Scientist: A loop proline stands out at this site, lying against aromatic side chains of a 116-residue minibinder. The target is a putative cysteine synthase from Sinorhizobium fredii.

Target sequence: MLHTTVTQLIGQTPVMSIDVPGRNATLVLKIEKNNPGGSMKDRMARSMVIAALQDGRLPPGGTIVESSSGNTGTGLALAALEFGLRFIAVVDHHAAPDKIRMMRALGAEIRYVEGDFREDEVAVVERQRLAAQLGAQLPGALFMNQSDNPANPEGYTGLVDELVAQLPDGIDAFVGCVGTGGSMTGISQRLKRNNPAVRTIAVEPAGSIVFGKPGHPYYQSGTGTPAGDEVGKVLDYGCIDEGVQVTDTQAFETARYIARRKGLLVGGSTGGAIYKALEFIGAGKLTGTVVTTVADGGEKYLGTIFDEEWMAKRRLLDPAIAAQLDGWLFGKARAA

Starting binder: SPEELFRQAYKYFLMGRFEEALKRLEEVVKENPDHPRALYNIALVHFWQGNTEKSIETFERAIEVDPSNVLYWAWLAFLLYRTGRPEEARKVLEEGLQRFPESERLKELLERLKKE

In silico complex, binder last:
């Protein structure tokens, strides 16, 4: 199809399979890094902006505001450019430089918070406070508020419709990352509406508080809820069958493994989801068609996950992870 | 029902499936040709698809049907300005401001046009 606008290029992303025949399973990767902004967040960003324009909360030529130093910010910058809006991204000094450059290239205005850079939790609170303040005070401005915006999870219903069409034999499980809860909720609710028996597994970083575990620092970006922050109000725990944690080492070594073995550069949260999907498959807890998303590309992490020195300095390298993954992918299943 | 058709169109909007959204909205207009919410959303779909002249015509129709909604005036002026028709945009904003003298959005748009 010949598209005339960039937001029309969002979605209709391909799937790629990794067969695990010794375990009676196929891992299916939904390639959301192929969206024009480079991540699945393009879907929810478009959804939130369209909803606000449609219901009149956001006038034409208005200003959208969001607390994001990552993929949501890039998606909103893209949507703002497309729909003729200004976008103010509220960030802190922990933001990845390449993600800031992407937002600026798309015309975003960057606003840095003042604060103690030693306390990442305090910076999150200050970012959200400033974003809410700007949305309330600037004429024609609106804070998108992704964590409490129902258009966030609604933006992912099209992803599920694509999956159902791409996988006509059915979907037995979905393993997804949980940050605000938007994608996990939107995907899981729609999958369960189609088939109530589908298993839904939410993956958070070790140190994230989404499922009630003690908080501690972690390096995974774009996923989890750190200590001191609130779990996104959009998250529907009722559509999640199991919440699990993945360590930074497990996530990042898996991303490196997939790059070397499949030629697919995935982000850290994708590495975590793949690790847990393969762990459940390897343990015989999941069979059939198991779906996860490639939420963003590894190209954004060349200076971190794919930099040996960066990984070594943080003691994140563990060659045992590749051996585990080999065992799950190529080993024989235990007797059921 | 018109509410069900709007809900379906809304979900298609959020997915970016504008042709399917448009089909649902056109069913509403078939039953009620002067439905202002349907006309508004049809005009938005045409804008997002790049069908700018059709979008302008549909916003003009929405204003005819419901001149009390300041958003229709703001959208029409914005589209006229963006498509190189600034004198027409200015006239729409001036007429809109007679109806909505306190509208900060219409005032802001008019000030942007004056700087051009």
């Amino acid at each position: 199809m010949l598209h005339t606008t960039v937001t029309q290029l969002i979605g209709q992303t391909p799937v790629m399979s990794i067969d695990v025949p010794g375990r009676n399973a196929t891992l299916v990767l939904k390639i959301e890094k192929n969206n024009p902004g480079g991540s699945m967040k393009d879907r929810m960003a478009r959804s939130m902006v369209i909803a606000a324009l449609q219901d009149g909360r956001l006038p034409p030529g208005g200003t959208i505001v969001e607390s994001s130093s990552g993929n949501t910010g890039t998606g909103l910058a893209l949507a703002a450019l497309e729909f003729g809006l200004r976008f103010i991204a509220v960030v802190d000094h922990h933001a990845a430089p390449d993600k800031i450059r992407m937002m600026r290239a798309l015309g975003a205005e960057i606003r840095y918070v003042e604060g103690d850079f030693r306390e990442d939790e305090v910076a999150v609170v200050e970012r959200q406070r400033l974003a809410a303040q700007l949305g309330a005070q600037l004429p024609g401005a609106l804070f998108m508020n992704q964590s409490d915006n129902p258009a966030n999870p609604e933006g992912y219903t099209g992803l599920v419709d694509e999956l159902v069409a791409q996988l006509p034999d059915g979907i037995d499980a979905f393993v997804g990352c949980v940050g605000t809860g938007g994608s996990m909720t939107g995907i899981s609710q729609r999958l369960k509406r189609n088939n109530p028996a589908v298993r839904t597994i939410a993956v958070e970083p070790a140190g994230s508080i989404v499922f009630g575990k003690p908080g501690h620092p972690y390096y995974q970006s774009g996923t989890g809820t750190p200590a001191g922050d609130e779990v996104g109000k959009v998250l529907d725990y009722g559509c999640i069958d199991e919440g699990v944690q993945v360590t930074d080492t497990q996530a990042f070594e898996t991303a490196r493994y997939i790059a070397r073995r499949k030629g697919l550069l995935v982000g850290g949260s994708t590495g975590g989801a793949i690790y847990k999907a393969l762990e459940f498959i390897g343990a015989g807890k999941l069979t059939g068609t198991v779906v996860t998303t490639v939420a963003d590309g590894g190209e954004k992490y060349l200076g971190t996950i794919f930099d040996e020195e960066w990984m070594a300095k943080r003691r994140l390298l563990d060659p045992a992870i590749a051996a585990q993954l080999d065992g799950w992918l190529f080993g024989k299943a235990r007797a059921a | 029902s018109p509410e069900e058709l709007f809900r379906q169109a809304y979900k298609y909007f959020l997915m970016g499936r504008f042709e399917e959204a448009l089909k649902r909205l056109e069913e509403v207009v078939k039953e009620n040709p002067d439905h202002p919410r349907a006309l508004y959303n049809i005009a938005l779909v045409h804008f997002w698809q790049g069908n700018t002249e059709k979008s302008i015509e549909t916003f003009e129709r929405a204003i005819e049907v419901d001149p009390s909604n300041v958003l229709y005036w703001a959208w029409l002026a914005f589209l006229l300005y963006r498509t190189g028709r600034p004198e027409e945009a200015r006239k729409v904003l001036e007429e809109g401001l007679q109806r909505f003298p306190e509208s900060e959005r219409l005032k802001e748009l008019l000030e942007r046009l004056k700087k051009e």

Colleague: Every structure and binding effect we discuss is predicted, not measured. That proline is the target's Pro60. Nearby, a target helix presents Ile50, Leu53 and Gln54.

Scientist: The first round changes the binder's phenylalanine 13 to leucine and tryptophan 75 to tyrosine. What happens?

Colleague: Predicted binding is improved, and this becomes the baseline, the design later substitutions build on. In binder helix 1, Phe13 rests against target Gln54, whereas leucine only grazes it and Ile50. In helix 5, tyrosine keeps tryptophan's contact with target Pro60 but loses Leu53. These thinner contacts don't explain the gain.

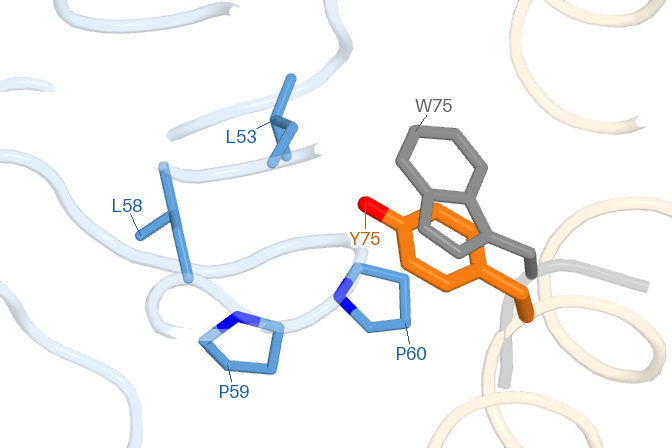
Tryptophan 75 (gray) to tyrosine (orange), with target Leu53, Leu58, Pro59 and Pro60 in blue. Only one of the repeated predictions is pictured each time, with dashes for its possible hydrogen bonds; some don't hold up in repeat predictions, and the text doesn't count them.

Scientist: What about leucine 71 to valine, with tyrosine 75 to tryptophan?

Colleague: Predicted binding is about unchanged, so the baseline stays. Tryptophan regains target Leu53, and binder Asn41 gains a hydrogen bond to target Gln54, but the shorter valine in helix 5 loses target Gly56. The effects may cancel.

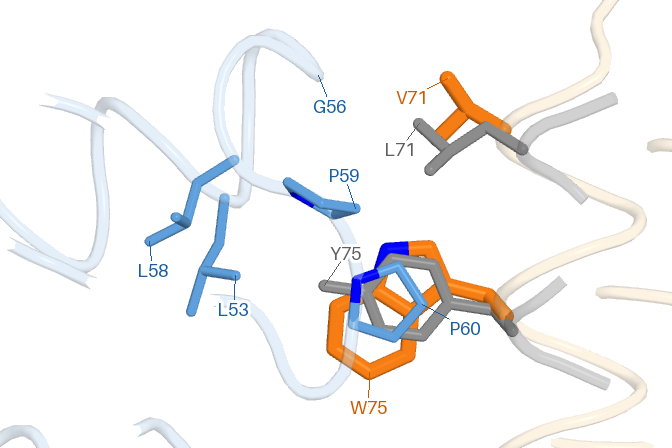
Tyrosine 75 to tryptophan and leucine 71 to valine, near target Leu53, Gly56 and Pro60.

Scientist: And alanine 74 to glycine, again with tyrosine 75 to tryptophan?

Colleague: That leaves predicted binding essentially unchanged, and neither is kept. The same contacts with target Leu53 and Gln54 return, but without its methyl group, binder position 74 hardly reaches target Pro60. Glycine may also destabilize the helix.

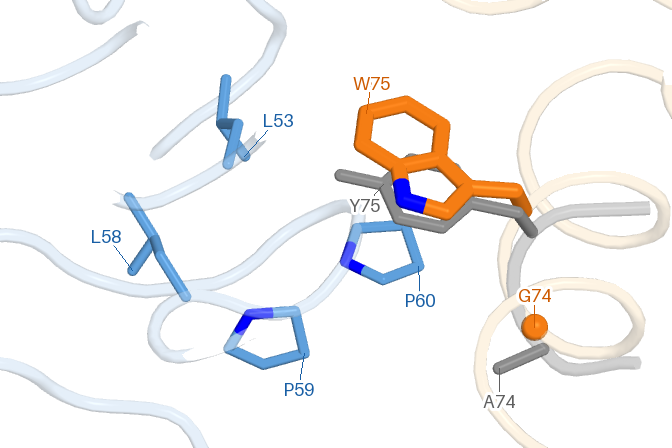
Tyrosine 75 to tryptophan and alanine 74 to glycine, beside target Leu53 and Pro60.

Scientist: Suppose glutamine 49 to leucine accompanies tyrosine 75 to tryptophan.

Colleague: Predicted binding is slightly improved, and both enter the baseline. Gln49, in binder helix 3, has no consistent partner here, while leucine brushes target Gln8. Tryptophan again spans target Leu53 and Pro60, this time with its neighbors intact. Either substitution could be responsible.

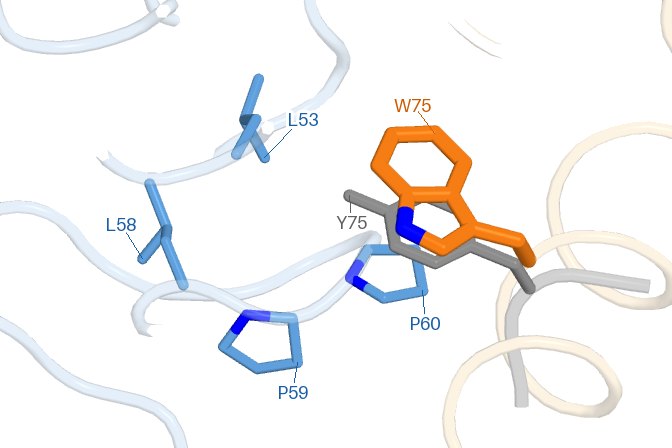
Tyrosine 75 to tryptophan, with target Leu53, Leu58, Pro59 and Pro60.

Scientist: How do leucine 49 to glutamine and arginine 112 to tyrosine fare?

Colleague: With these, predicted binding is roughly unchanged, and the baseline holds. Gln49 makes a backbone hydrogen bond with target Thr4, and binder Phe47 meets target Phe83. In helix 7, however, tyrosine loses arginine's hydrogen bond to the backbone of target Gly61, perhaps offsetting those gains.

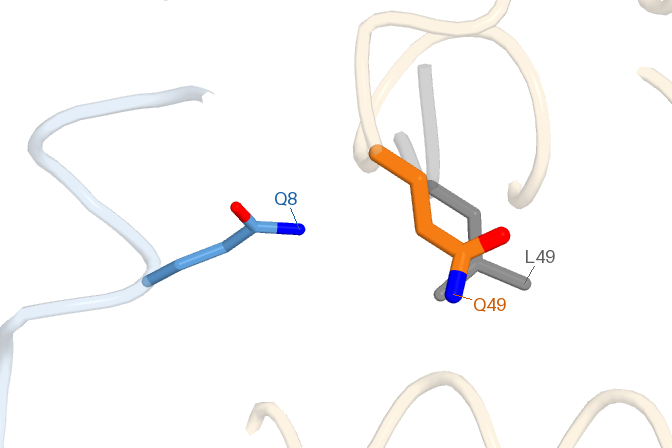
Leucine 49 to glutamine, near target Gln8.

Scientist: What of tyrosine 10 to tryptophan, with leucine 49 to glutamine?

Colleague: Predicted binding is reduced, so both are dropped. Either ring at binder position 10 lies against target Gln54, and Gln49 again bonds with target Thr4. But binder Leu14 loses target Ser47 and Ile50, and binder Asn41 stops nestling against Gln54. The bulkier tryptophan may disturb the fit around helix 1.

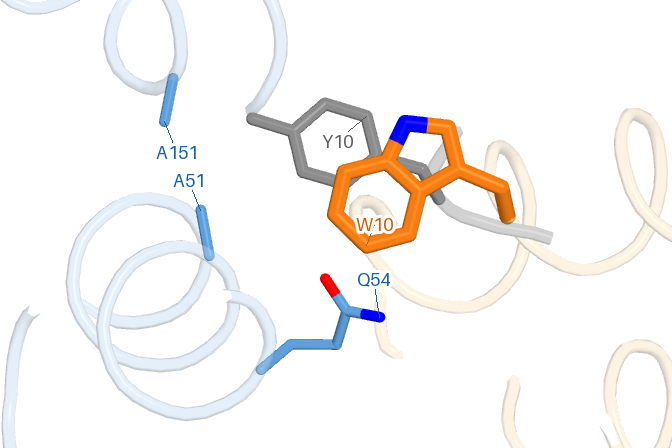
Tyrosine 10 to tryptophan, among target Ala51, Gln54 and Ala151.

Scientist: And arginine 17 to lysine, with leucine 49 to glutamine?

Colleague: This pair improves predicted binding and becomes the baseline. In a binder loop, Arg17 has no stable partner, whereas lysine forms a salt bridge with the negatively charged target Asp161. Gln49 replaces leucine's light touch with backbone hydrogen bonds to target Thr4 and Gln8. Binder Phe47 meets target Phe83, and binder Arg82 bonds to the backbone of target Glu82, though some packing on target Ile50 and Gln54 goes. The bridge plausibly helps, but its share isn't isolated.

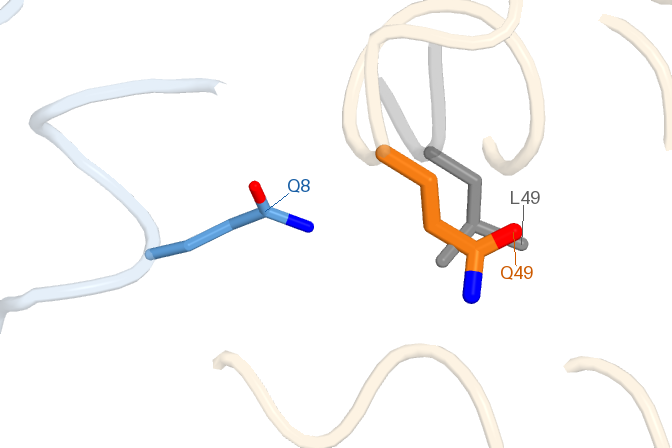
Leucine 49 to glutamine, beside target Gln8.

Scientist: What does tryptophan 75 to phenylalanine do?

Colleague: Predicted binding is greatly reduced, so tryptophan stays. The smaller ring keeps target Pro60 but loses Leu53. The salt bridge to target Asp161 and binder Asn41's hydrogen bond to target Gln54 also disappear, suggesting a wider shift. Tyrosine also lacks the Leu53 contact in the improved first round, so that loss alone can't explain this.

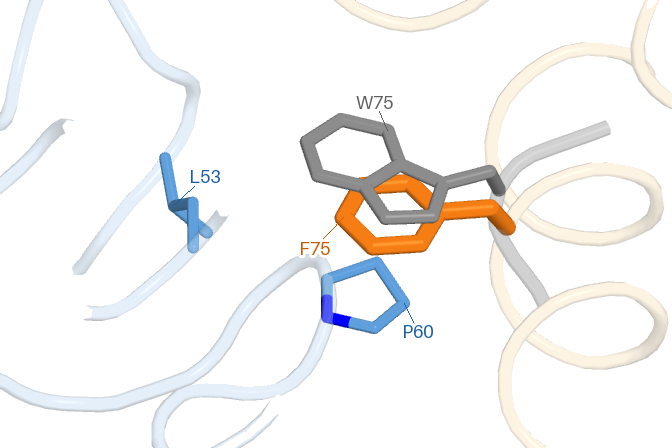
Tryptophan 75 to phenylalanine, with target Leu53 and Pro60.

Scientist: How about lysine 11 to glutamine and lysine 17 to arginine?

Colleague: Predicted binding is practically unchanged, and neither is adopted. In helix 1, position 11 gives up only a faint contact with target Glu154. Arginine keeps the bridge to target Asp161, so either positive side chain can make it. Hydrogen bonds to the target backbone at Gly56, Gly61 and Glu82 go, possibly balanced by added packing on Gln54.

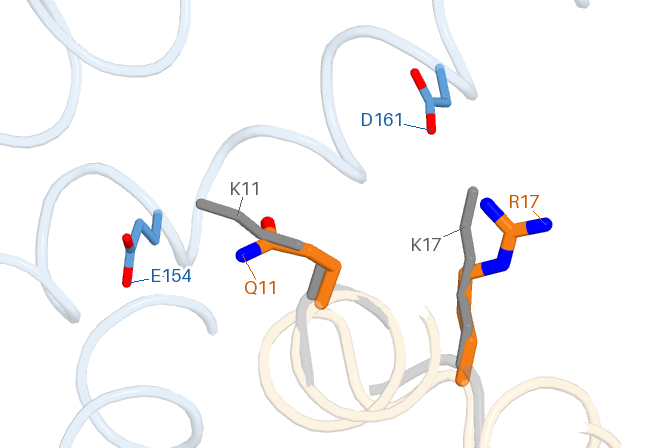
Lysine 17 to arginine and lysine 11 to glutamine, with target Glu154 and Asp161.

Scientist: And lysine 17 to arginine with phenylalanine 78 to tyrosine?

Colleague: Here predicted binding is slightly reduced, and the baseline stands. The bridge persists, and tyrosine, in helix 5, still covers target Pro60 and Gly61 while adding a hydrogen bond to the backbone of Gly84. Losses elsewhere, at target Thr4, Glu82 and Phe83, may outweigh that bond.

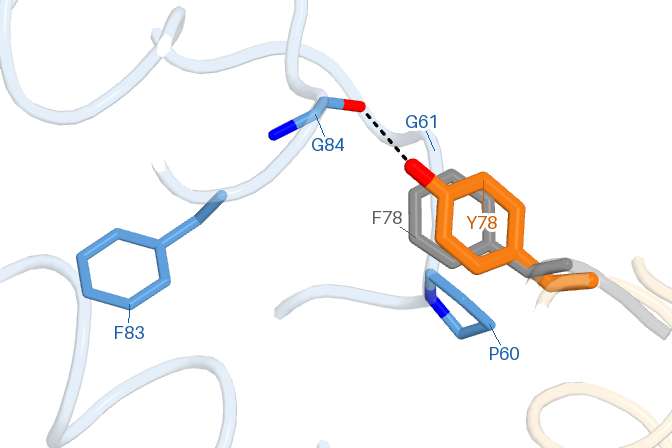
Phenylalanine 78 to tyrosine, among target Pro60, Gly61, Phe83 and Gly84.

Scientist: What if lysine 17 to arginine comes with arginine 112 to glutamine?

Colleague: That slightly reduces predicted binding, so neither carries forward. The bridge to target Asp161 survives, but the shorter glutamine doesn't reach target Gly61, and binder Arg82 and Arg105 lose their bonds to the target backbone. The round with glutamine 11 loses these same bonds without a net cost, so they are at most a partial explanation.

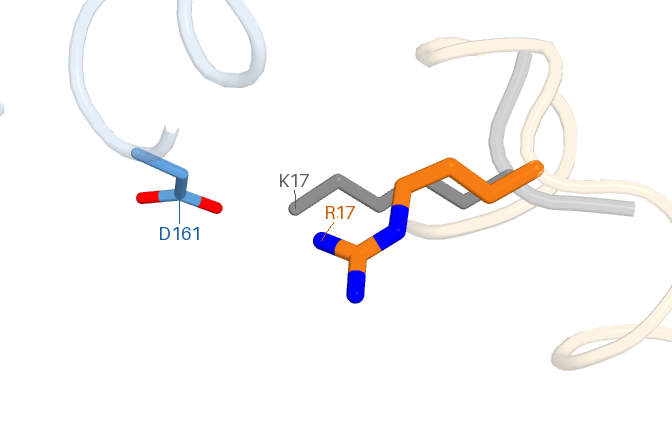
Lysine 17 to arginine, beside target Asp161.

Scientist: What follows from tryptophan 48 to phenylalanine and glutamine 49 to glutamate?

Colleague: Predicted binding is greatly improved, and both join the baseline. In helix 3, Trp48 touches target Ile50, Gln54 and Phe83. Phenylalanine exchanges Gln54 for Leu53, giving it wholly hydrophobic partners, and binder Leu14 regains target Ile50. Glutamate loses glutamine's backbone hydrogen bonds and only skims target Thr4, Thr5 and Gln8. A snugger ring is a reasonable inference, though glutamate may contribute.

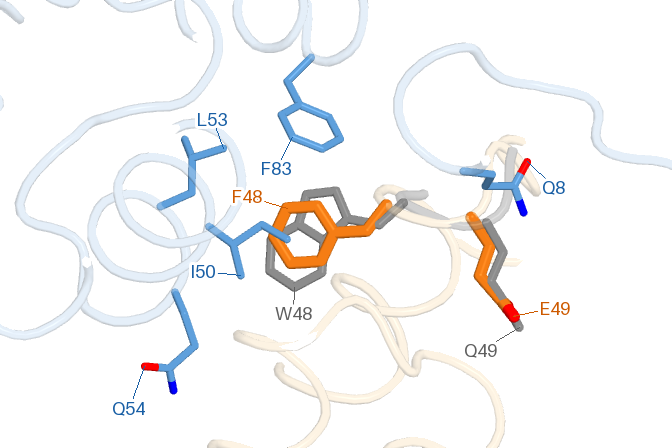
Tryptophan 48 to phenylalanine and glutamine 49 to glutamate, with target Gln8, Ile50, Leu53, Gln54 and Phe83.

Scientist: And lysine 11 to tyrosine with alanine 74 to tyrosine?

Colleague: Together they reduce predicted binding and are set aside. Tyr11 removes a positive charge near target Arg193 and lies against Glu154, while Tyr74 contacts target Pro60 as alanine does. Despite other added contacts, binder Arg112 loses its bond to target Gly61. A large ring at 74 may crowd that target loop, but the cause is uncertain.

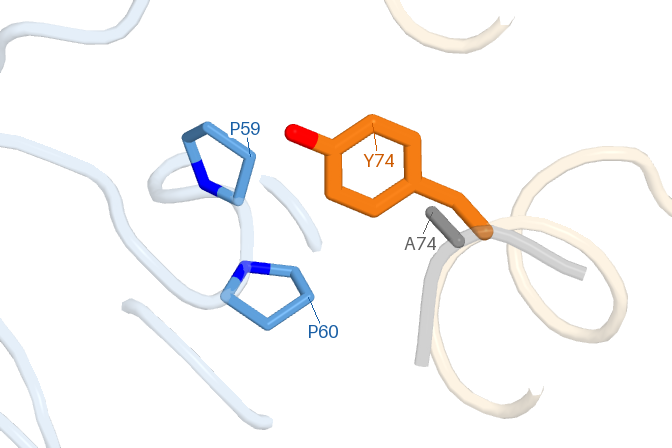
Alanine 74 to tyrosine, beside target Pro59 and Pro60.

Scientist: What about phenylalanine 48 to methionine?

Colleague: Predicted binding is reduced, so phenylalanine remains. Methionine reaches the same target residues, Ile50, Leu53 and Phe83, but binder Tyr40 and Arg82 lose bonds to the target backbone at Gln54 and Glu82, respectively. A rigid, flat ring probably seats this patch better than a flexible chain.

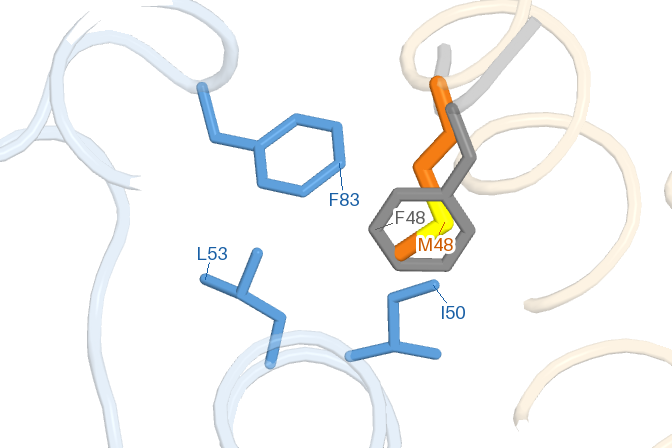
Phenylalanine 48 to methionine, among target Ile50, Leu53 and Phe83.

Scientist: Which design comes out best overall?

Colleague: The one carrying phenylalanine 13 to leucine, arginine 17 to lysine, tryptophan 48 to phenylalanine and glutamine 49 to glutamate. Its predicted binding is greatly improved over the start, and its interface is modelled with confidence.

Final binder: SPEELFRQAYKYLLMGKFEEALKRLEEVVKENPDHPRALYNIALVHFFEGNTEKSIETFERAIEVDPSNVLYWAWLAFLLYRTGRPEEARKVLEEGLQRFPESERLKELLERLKKE

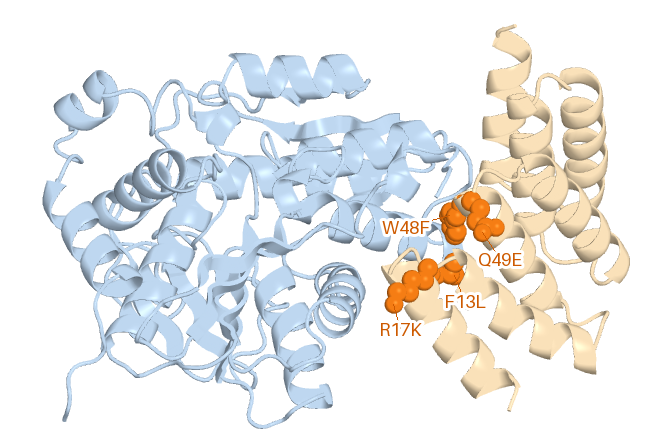
The final complex, with the target pale blue, the binder pale orange and side chains that differ from the start as orange spheres.

Scientist: So what does this target want from a binder?

Colleague: The predictions most clearly favor aromatic side chains matched to their patches: phenylalanine at binder position 48 against target Ile50, Leu53 and Phe83, and tryptophan at 75 across target Leu53 and Pro60. Less directly, they favor a positive residue at 17 facing target Asp161, small Ala74 and aromatic Phe78 against target Pro60, and a long hydrogen bond donor at 112 reaching target Gly61. The favored design also keeps hydrophobic Leu14 against the target's helices, with binder Tyr40 and Asn41 hydrogen bonding to target Gln54.

They disfavor methionine at 48 and phenylalanine at 75 and, on evidence from paired substitutions only, extra bulk at 10 or 74. An added contact is best judged by what happens to the rest of the interface.